Designing a Minibinder for a Bacterial Glucosaminidase-like Domain

Let's start with the chemical problem. Our target is a mannosyl-glycoprotein endo-beta-N-acetylglucosamidase-like domain from bacteria. The surface we want to cover is crowded with charge of both signs: E108, E123, E128 and D132 are acidic, while K109, R120, R124 and K136 are basic. In the middle sits F121, a greasy aromatic ring. A binder has to satisfy the charges and cover the ring at once. Every verdict on binding here is a prediction, resting on how a modelled interface is judged; the structures are computed too, and nothing is measured.

Target sequence: MALGVTSEEQLEAFLLQNNHHIGLSTARHLARLYIEESAIEGVNPDVAFTQMCLETGFLRFGGDVDSQQHNYCGLGVTGKGEKGLSFIDSRTGVRAHIQHLKAYASTEKLNTDLVDERFRFVERGSAEEIVDLTGKWATDTQYDKKIRSLLHRLGQI

We begin with an 88-residue minibinder, our first working design.

Starting binder sequence: LLLLEELTPEQRKRRRELRLESYKEQIEFFEELIPKIENPKARKRAEEFLESVKEHKRRFENGEPPEEIRKDPIPGGPNMANFLFADD

Backbone model:
Amino acid sequence: MALGVTSEEQLEAFLLQNNHHIGLSTARHLARLYIEESAIEGVNPDVAFTQMCLETGFLRFGGDVDSQQHNYCGLGVTGKGEKGLSFIDSRTGVRAHIQHLKAYASTEKLNTDLVDERFRFVERGSAEEIVDLTGKWATDTQYDKKIRSLLHRLGQI
Amino acid sequence: LLLLEELTPEQRKRRRELRLESYKEQIEFFEELIPKIENPKARKRAEEFLESVKEHKRRFENGEPPEEIRKDPIPGGPNMANFLFADD
Repeated sequence: MALGVTSEEQLEAFLLQNNHHIGLSTARHLARLYIEESAIEGVNPDVAFTQMCLETGFLRFGGDVDSQQHNYCGLGVTGKGEKGLSFIDSRTGVRAHIQHLKAYASTEKLNTDLVDERFRFVERGSAEEIVDLTGKWATDTQYDKKIRSLLHRLGQI
Repeated sequence: LLLLEELTPEQRKRRRELRLESYKEQIEFFEELIPKIENPKARKRAEEFLESVKEHKRRFENGEPPEEIRKDPIPGGPNMANFLFADD
């Protein structure tokens, strides 16, 4: 466990507070998956979880990605109507997200079998800080600030 | 972004070795991929990406720190894969 150590209960509460239509079991399941998969790869779960919240609109989806794809981080989404990648279940989708974030953040080897089809296209370790994600992970010029805002709000739970 | 403590000198040396290995692996991946790309514009973009990765590797081998190298983003960066897999 590292910086921004949040409990499963804090993550699920954050999600439910920002989307009243999500069932408790769904929020709890995803919070647990993010903690577990992040720990396996040594990724900060608070960053990954807040990225998911930003990318999916707190699981509202409603953009190019359909909730049944289990694509929590916009992999393969171009903004031109393409749906992006699909994964067989929530754990695999979360695993792909964590692997993709690790690709940007580190040169360390994966501890799980590769499921992120875009992993090998990332220059490893090219975004070691939240500020580096802007312009690399996403074209949004305020991306890092949005993530930091969500992290601050999470810390208030 | 990572759950890491401050690195020891031995851990920093290992990270340097892994970074060199990652460049090698990515170069090999693109060298295998590029001949299979049928779209001429996509192939050219992949070739430009590969040359940029090779240049970043040379700068790193010559002692330039990674934080300086990443200030020069590779053309086609994070959207390269979308271009290759998206409808042309």

1. The first design carries L2→A in the leading loop, plus R14→Q and S22→L on helix 1. Before the change, R14 forms a salt bridge with the target's E108, S22 packs on its R124, and L2 has no steady contact. Carrying these three mutations, the binder is predicted to bind worse than the working design, which stays. L22 does reach the target's T107 as well as R124, but Q14 has no steady contact. Losing a charge pair is a plausible cost, though the three changes aren't separated.

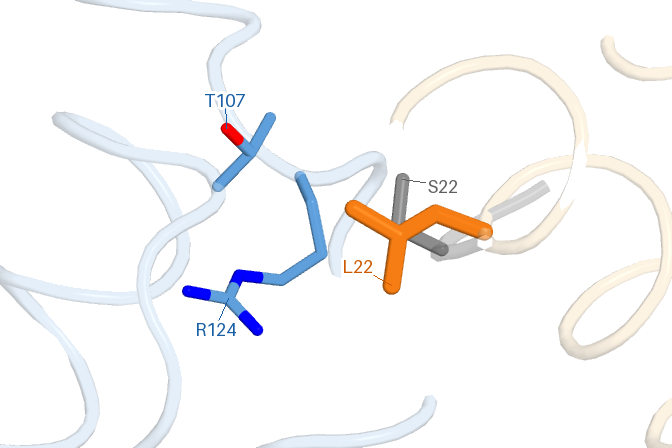
Close-up of S22→L, with the old side chain gray, the new one orange, and the target's T107 and R124 blue. Dashes in these pictures mark polar contacts in a single prediction; the discussion ignores those that don't recur across predictions.

2. Next come R19→S on helix 1, F49→I on helix 2 and L84→I in the C-terminal loop. R19 packs on the target's T107, hydrogen-bonds to the backbone of R124 and pairs with E128. F49 only grazes F121, while L84 packs on it. With this trio, the binder's predicted hold on the target loosens, and the working design stands. S19 keeps just a hydrogen bond to T107, I84 still covers F121, and the whole pose shifts. Serine is short and uncharged, so it can't replace arginine's pairing with E128; that may be part of the story.

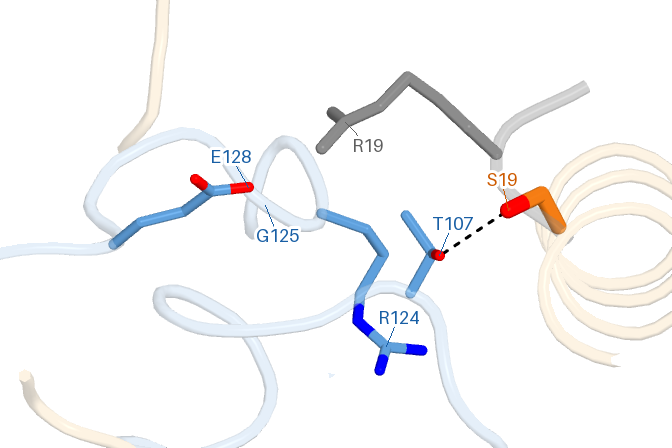
Close-up of R19→S, with the target's T107, R124, G125 and E128.

3. Position 19 again, now R19→T, together with A81→Q and A86→E in the C-terminal loop. R19 has the contacts we just saw, A81 packs on the target's R118 and F121 with a backbone hydrogen bond to R118, and A86 touches nothing steadily. Predicted engagement of the target by this variant intensifies, so it becomes the working design. That's curious, because T19 merely grazes T107. Q81 keeps its backbone bond and its packing on R118, E86 stays free, and L2 now pairs with N44 through the backbone and packs on E128 and E129. Those L2 contacts may help, but we can't credit any one mutation.

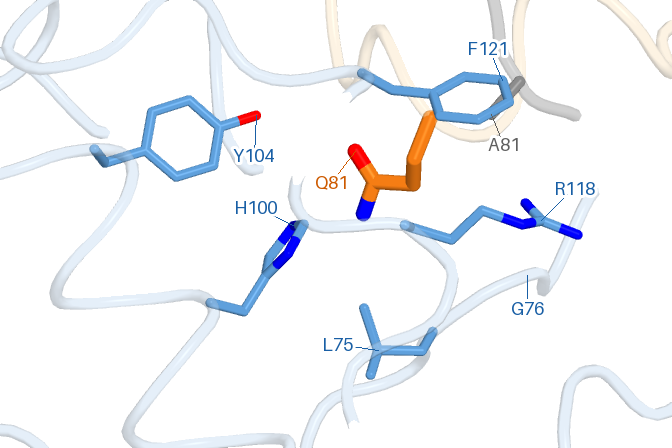
Close-up of A81→Q, with the target's L75, G76, H100, Y104, R118 and F121.

4. Staying in that loop, we take F85→L and D87→K. F85 packs on the target's R118, and D87 makes a backbone hydrogen bond to K80. What this pair does, basically, is leave predicted binding about as it was, and the working design is kept. L85 covers both R118 and F121, while K87 loses its steady contact. Perhaps the extra greasy packing offsets the lost bond.

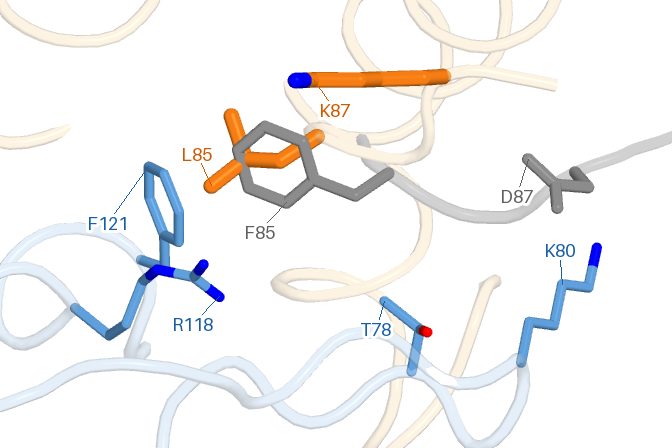
Close-up of F85→L and D87→K, with the target's T78, K80, R118 and F121.

5. Now two tryptophans on helix 1: L18→W and F29→W. L18 packs on the target's E108; F29 packs on R120 and F121. If both are engineered into this binder, the target is expected to find it a looser partner, so we don't carry them forward. Yet W18 adds T107 to its contacts, W29 keeps both of its own, and E25 gains a salt bridge with R120. The contacts don't account for the result.

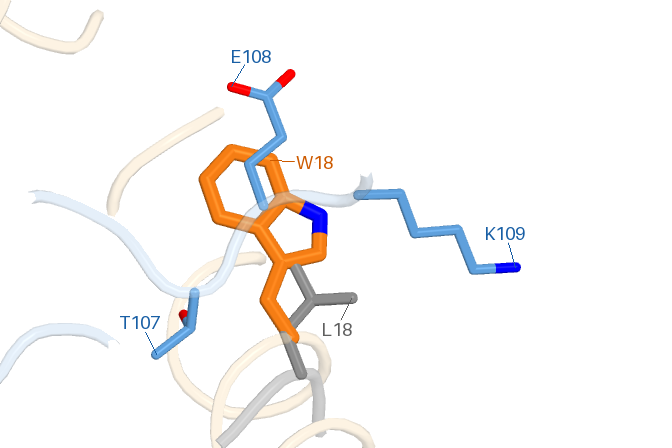
Close-up of L18→W, with the target's T107, E108 and K109.

6. F29→W returns, this time with H56→N on helix 2. H56 hydrogen-bonds to the target's E123, and F29 sits on R120 and F121 as before. Binding-wise, this variant is predicted to be badly impaired, and the working design holds its place. But N56 still bonds to E123, and W29 still packs on R120 and F121. So large a drop isn't explained by the contacts we can see.

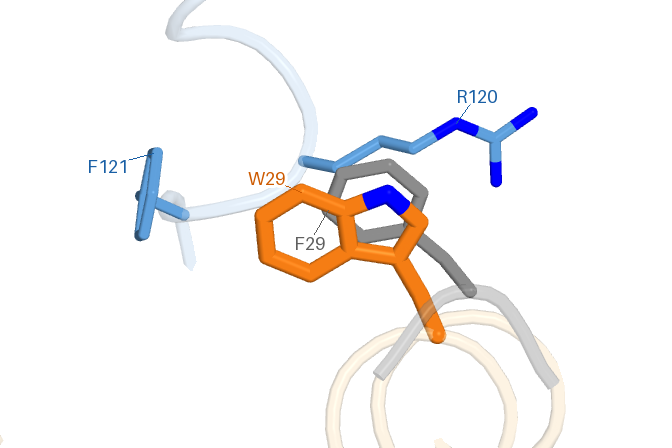
Close-up of F29→W, with the target's R120 and F121.

7. This design combines L3→W in the leading loop with S22→E and E25→N on helix 1. L3 packs on the target's A105 and S106, S22 on R124, and E25 lightly touches R120. Carrying all three, the binder is predicted to bind far worse than the working design, which remains. The model can't place this variant reliably, so there are no new contacts to read. Tryptophan's bulk may be hard to fit at position 3, but the other two changes could matter as much.

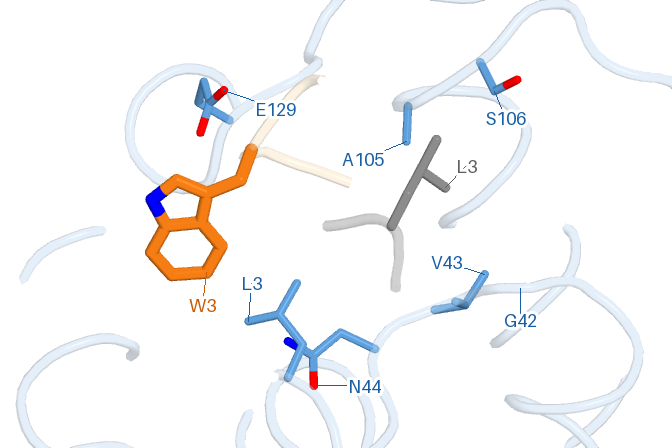
Close-up of L3→W, laid onto the earlier design's pose, with the target's L3, G42, V43, N44, A105, S106 and E129.

8. Two loop positions change here: I74→R and F85→Y. I74 packs on the target's E123, and F85 on R118. With this pair, the predicted hold on the target loosens dramatically, and the working design stays put. Again there's no trustworthy placement. On paper an arginine could pair with E123, so charge alone doesn't explain the loss, and we can't say which mutation is responsible.

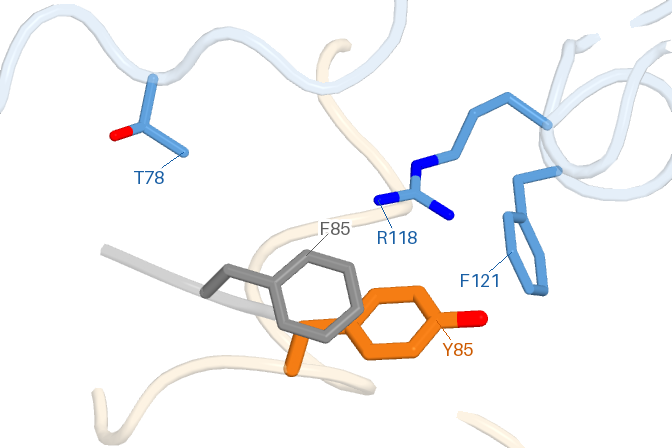
Close-up of F85→Y, with the target's T78, R118 and F121.

9. Next, L1→T at the very start of the chain, with Y23→H and F30→M on helix 1. L1 packs on the target's L3 and makes a backbone hydrogen bond to N44; Y23 bonds to and packs on E123; F30 packs on F121. Predicted engagement of the target persists nearly unchanged, and the working design is retained. T1 moves to E129, H23 keeps its bond to E123, and M30 still covers F121. Methionine is greasy too, which may be why that contact survives.

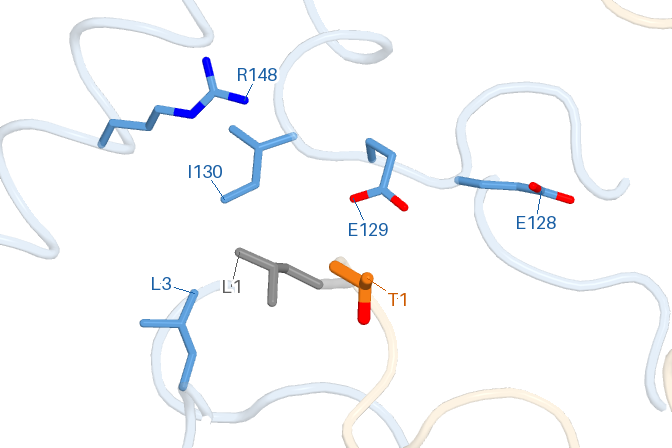
Close-up of L1→T, with the target's L3, E128, E129, I130 and R148.

10. Position 30 again, now F30→W, alongside Q26→N one turn earlier on helix 1. Q26 hydrogen-bonds to the backbone of the target's R120 and V122, and F30 packs on F121. What this pair does, basically, is boost predicted binding, and it becomes the new working design. N26 keeps both bonds. W30 stays on F121 and adds a hydrogen bond to that residue's backbone, something phenylalanine's side chain can't do. That's a likely contributor, though R70 also gains a salt bridge with D132.

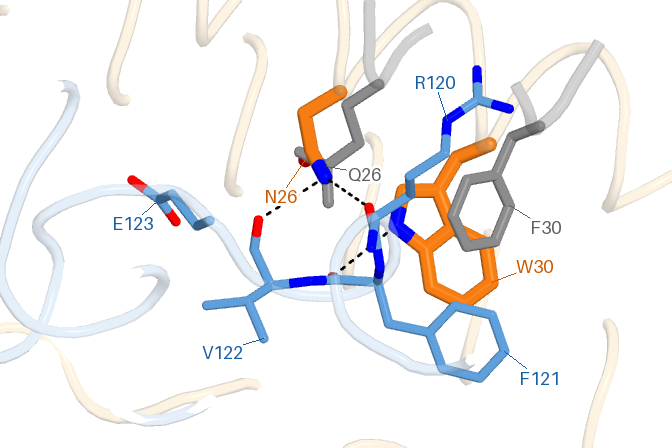
Close-up of Q26→N and F30→W, with the target's R120, F121, V122 and E123.

11. Back to the loops, with N79→D and M80→Q. N79 pairs backbone to backbone with the target's K136, and M80 packs on F121. If both are engineered in, the target is expected to find the binder a much looser partner, so the working design stands. D79 loses that pairing and only skims W137 and A138, while Q80 leaves F121 for a faint touch on T139. Polar glutamine is probably a poorer cover for an aromatic ring than methionine.

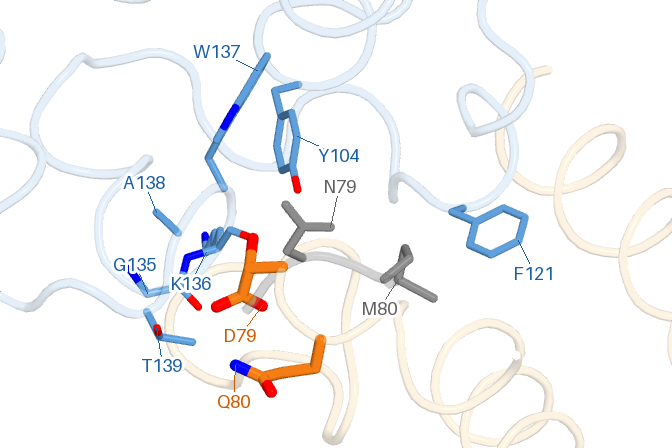
Close-up of N79→D and M80→Q, with the target's Y104, F121, G135, K136, W137, A138 and T139.

12. Now E21→K and S22→N on helix 1, with D72→N in the loop after helix 3. E21 forms a salt bridge with the target's K109, S22 packs on T107 and R124, and D72 just brushes K136. Binding-wise, the variant is predicted to be severely impaired, and we keep the working design. N22 gains a hydrogen bond to the backbone of T107, but K21 now puts positive charge near positive K109. That repulsion is a reasonable suspect.

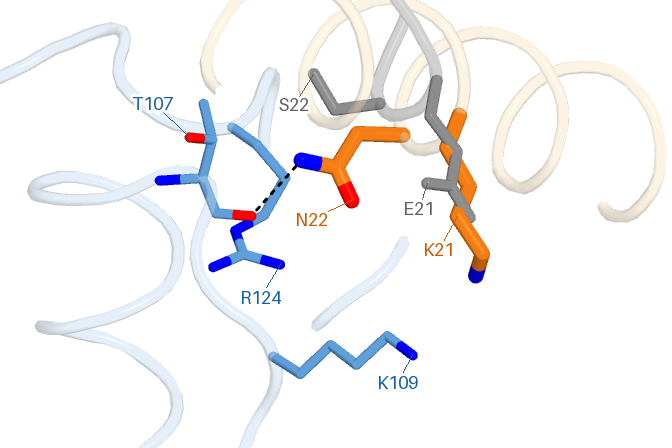
Close-up of S22→N and E21→K, with the target's T107, K109 and R124.

13. E21 changes again, to tyrosine, along with L4→Y in the leading loop. L4 pairs through its backbone with the target's G42 and packs on G42 and V43; E21 holds K109. Carrying E21→Y and L4→Y, the binder is predicted to bind far worse than the working design, which is unchanged. The model finds no dependable pose. Tyrosine lacks the negative charge that K109 was paired with, which may contribute, as may the bulkier residue at position 4.

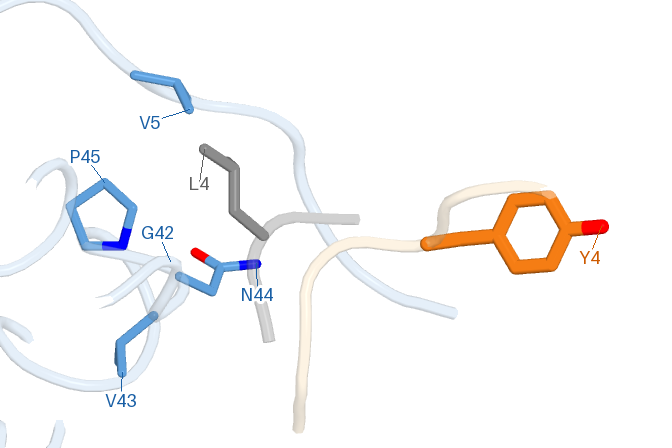
Close-up of L4→Y, laid onto the earlier design's pose, with the target's V5, G42, V43, N44 and P45.

14. Here we have R14→H on helix 1 and F49→N on helix 2. In the working design R14 has no steady contact, and F49 grazes the target's F121 and E123. With the two together, the predicted hold loosens, and neither is carried forward. H14 and N49 both lack steady contacts, the pose shifts, and L2 loses its contacts with N44, E128 and E129. Swapping greasy phenylalanine for polar asparagine may weaken the fit near F121.

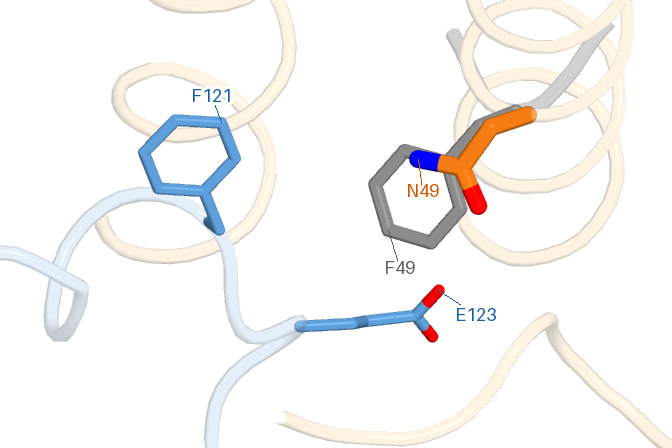
Close-up of F49→N, with the target's F121 and E123.

15. Next, L1→V and L84→Q, one at each end of the chain. L1 lightly touches the target's N44, V47, E128 and E129, while L84 packs on F121. Predicted engagement wanes sharply, and the working design remains. No reliable pose emerges. Glutamine is a less natural neighbour for F121 than leucine, but we can't separate its effect from that of L1→V.

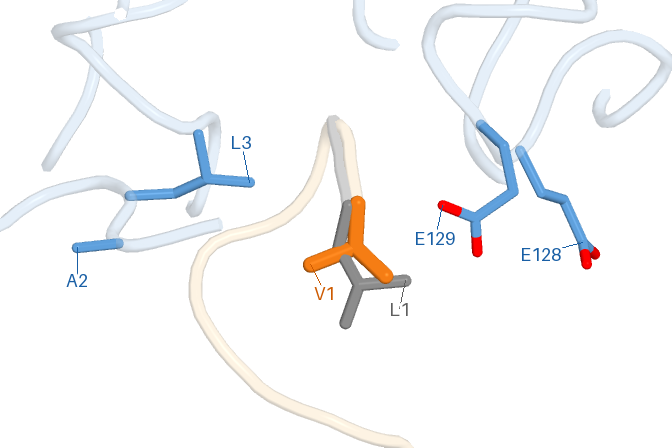
Close-up of L1→V, with the target's A2, L3, E128 and E129.

16. L2→A comes back, paired with E21→Q. By now L2 is busy: it pairs through the backbone with the target's N44 and packs on A105, E128, E129, I130 and L133. E21 still holds K109. What these mutations do, basically, is cut predicted binding heavily, so the working design is kept. Once more the placement can't be trusted. Alanine offers far less surface than leucine, and glutamine has no charge for K109; either could hurt.

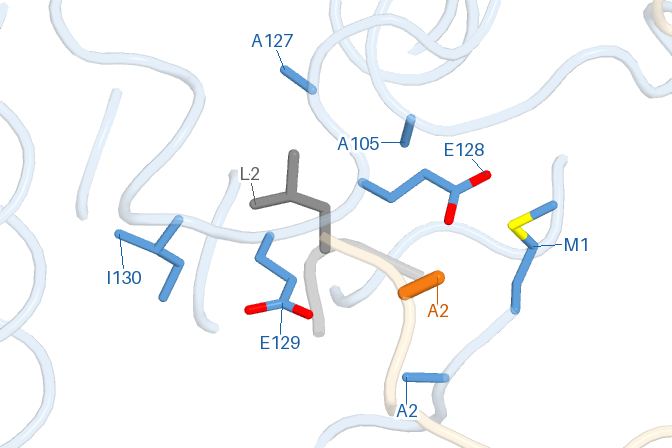
Close-up of L2→A, with the target's M1, A2, A105, A127, E128, E129 and I130.

17. Position 19 returns with T19→R, joined by F83→L in the C-terminal loop. T19 barely meets the target's T107, and F83 has no steady contact. If both are engineered in, the target is expected to find the binder a tighter partner, and this becomes the working design. R19 packs on T107 and forms a salt bridge with E128, while L83 just grazes F121. The recovered charge pair is the likeliest reason, though F83→L isn't tested apart from it.

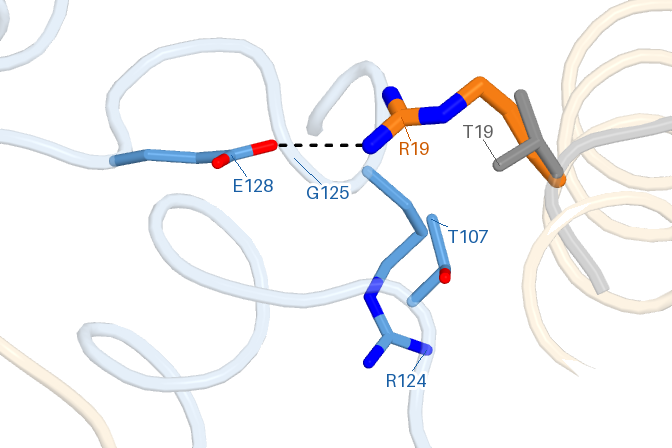
Close-up of T19→R, with the target's T107, R124, G125 and E128.

18. Last, P73→K, P78→A and N79→K, all in the loop after helix 3. P78 packs on the target's G135, K136, A138 and T139, N79 pairs with K136 through the backbone, and P73 is free. Binding-wise, the variant is predicted to be about unchanged, so the working design stays. A78 keeps all its contacts and K73 gains a hydrogen bond to the backbone of T134, while K79 loses its pairing. Gain and loss may roughly cancel.

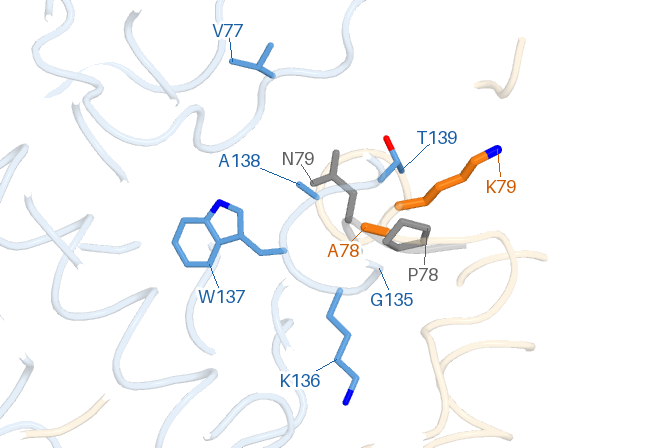
Close-up of P78→A and N79→K, with the target's V77, G135, K136, W137, A138 and T139.

So the best design overall is the one from paragraph 17, predicted to bind far better than the starting binder. It differs by Q26→N, F30→W, A81→Q, F83→L and A86→E, with arginine back at position 19.

Final binder sequence: LLLLEELTPEQRKRRRELRLESYKENIEFWEELIPKIENPKARKRAEEFLESVKEHKRRFENGEPPEEIRKDPIPGGPNMQNLLFEDD

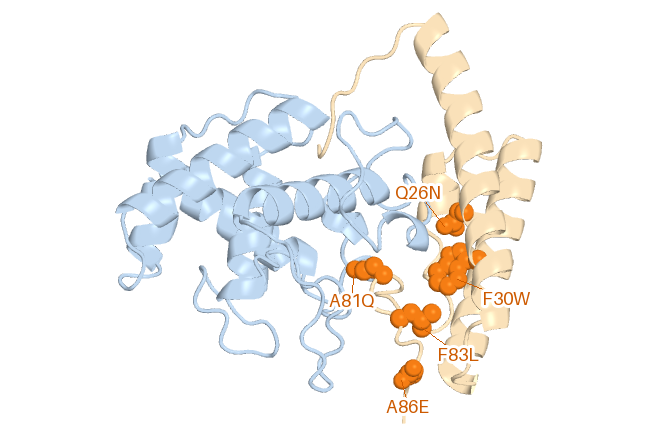
The whole final complex, with the target pale blue, the binder pale orange, and the side chains that differ from the start shown as orange spheres.

What does this target want from a binder? The predictions favor a greasy, largely aromatic cover for the target's F121: phenylalanine at binder position 29, tryptophan at 30, leucine at 33, with M80 and L84 best left greasy. Tryptophan at 29 appears only in losing combinations. Around that core, charges should match. Glutamate at 21 faces K109, and all three replacements sit in heavily losing designs, though never alone. Arginine at 19 suits E128, with the caveat that threonine there once came along with an improvement. A small polar residue at 26 reaches the backbone of R120 and V122. In the leading loop, leucines at 2, 3 and 4 look worth keeping, and S22 and H56 have no successful substitute so far. Positions 78 and 85 seem more forgiving, since alanine and leucine, respectively, appear there in designs that hold level. Avoid like charges facing each other, polar side chains over F121, and bulky swaps in the leading loop. Most of these mutations traveled in company, so treat the lessons as leads to test one at a time.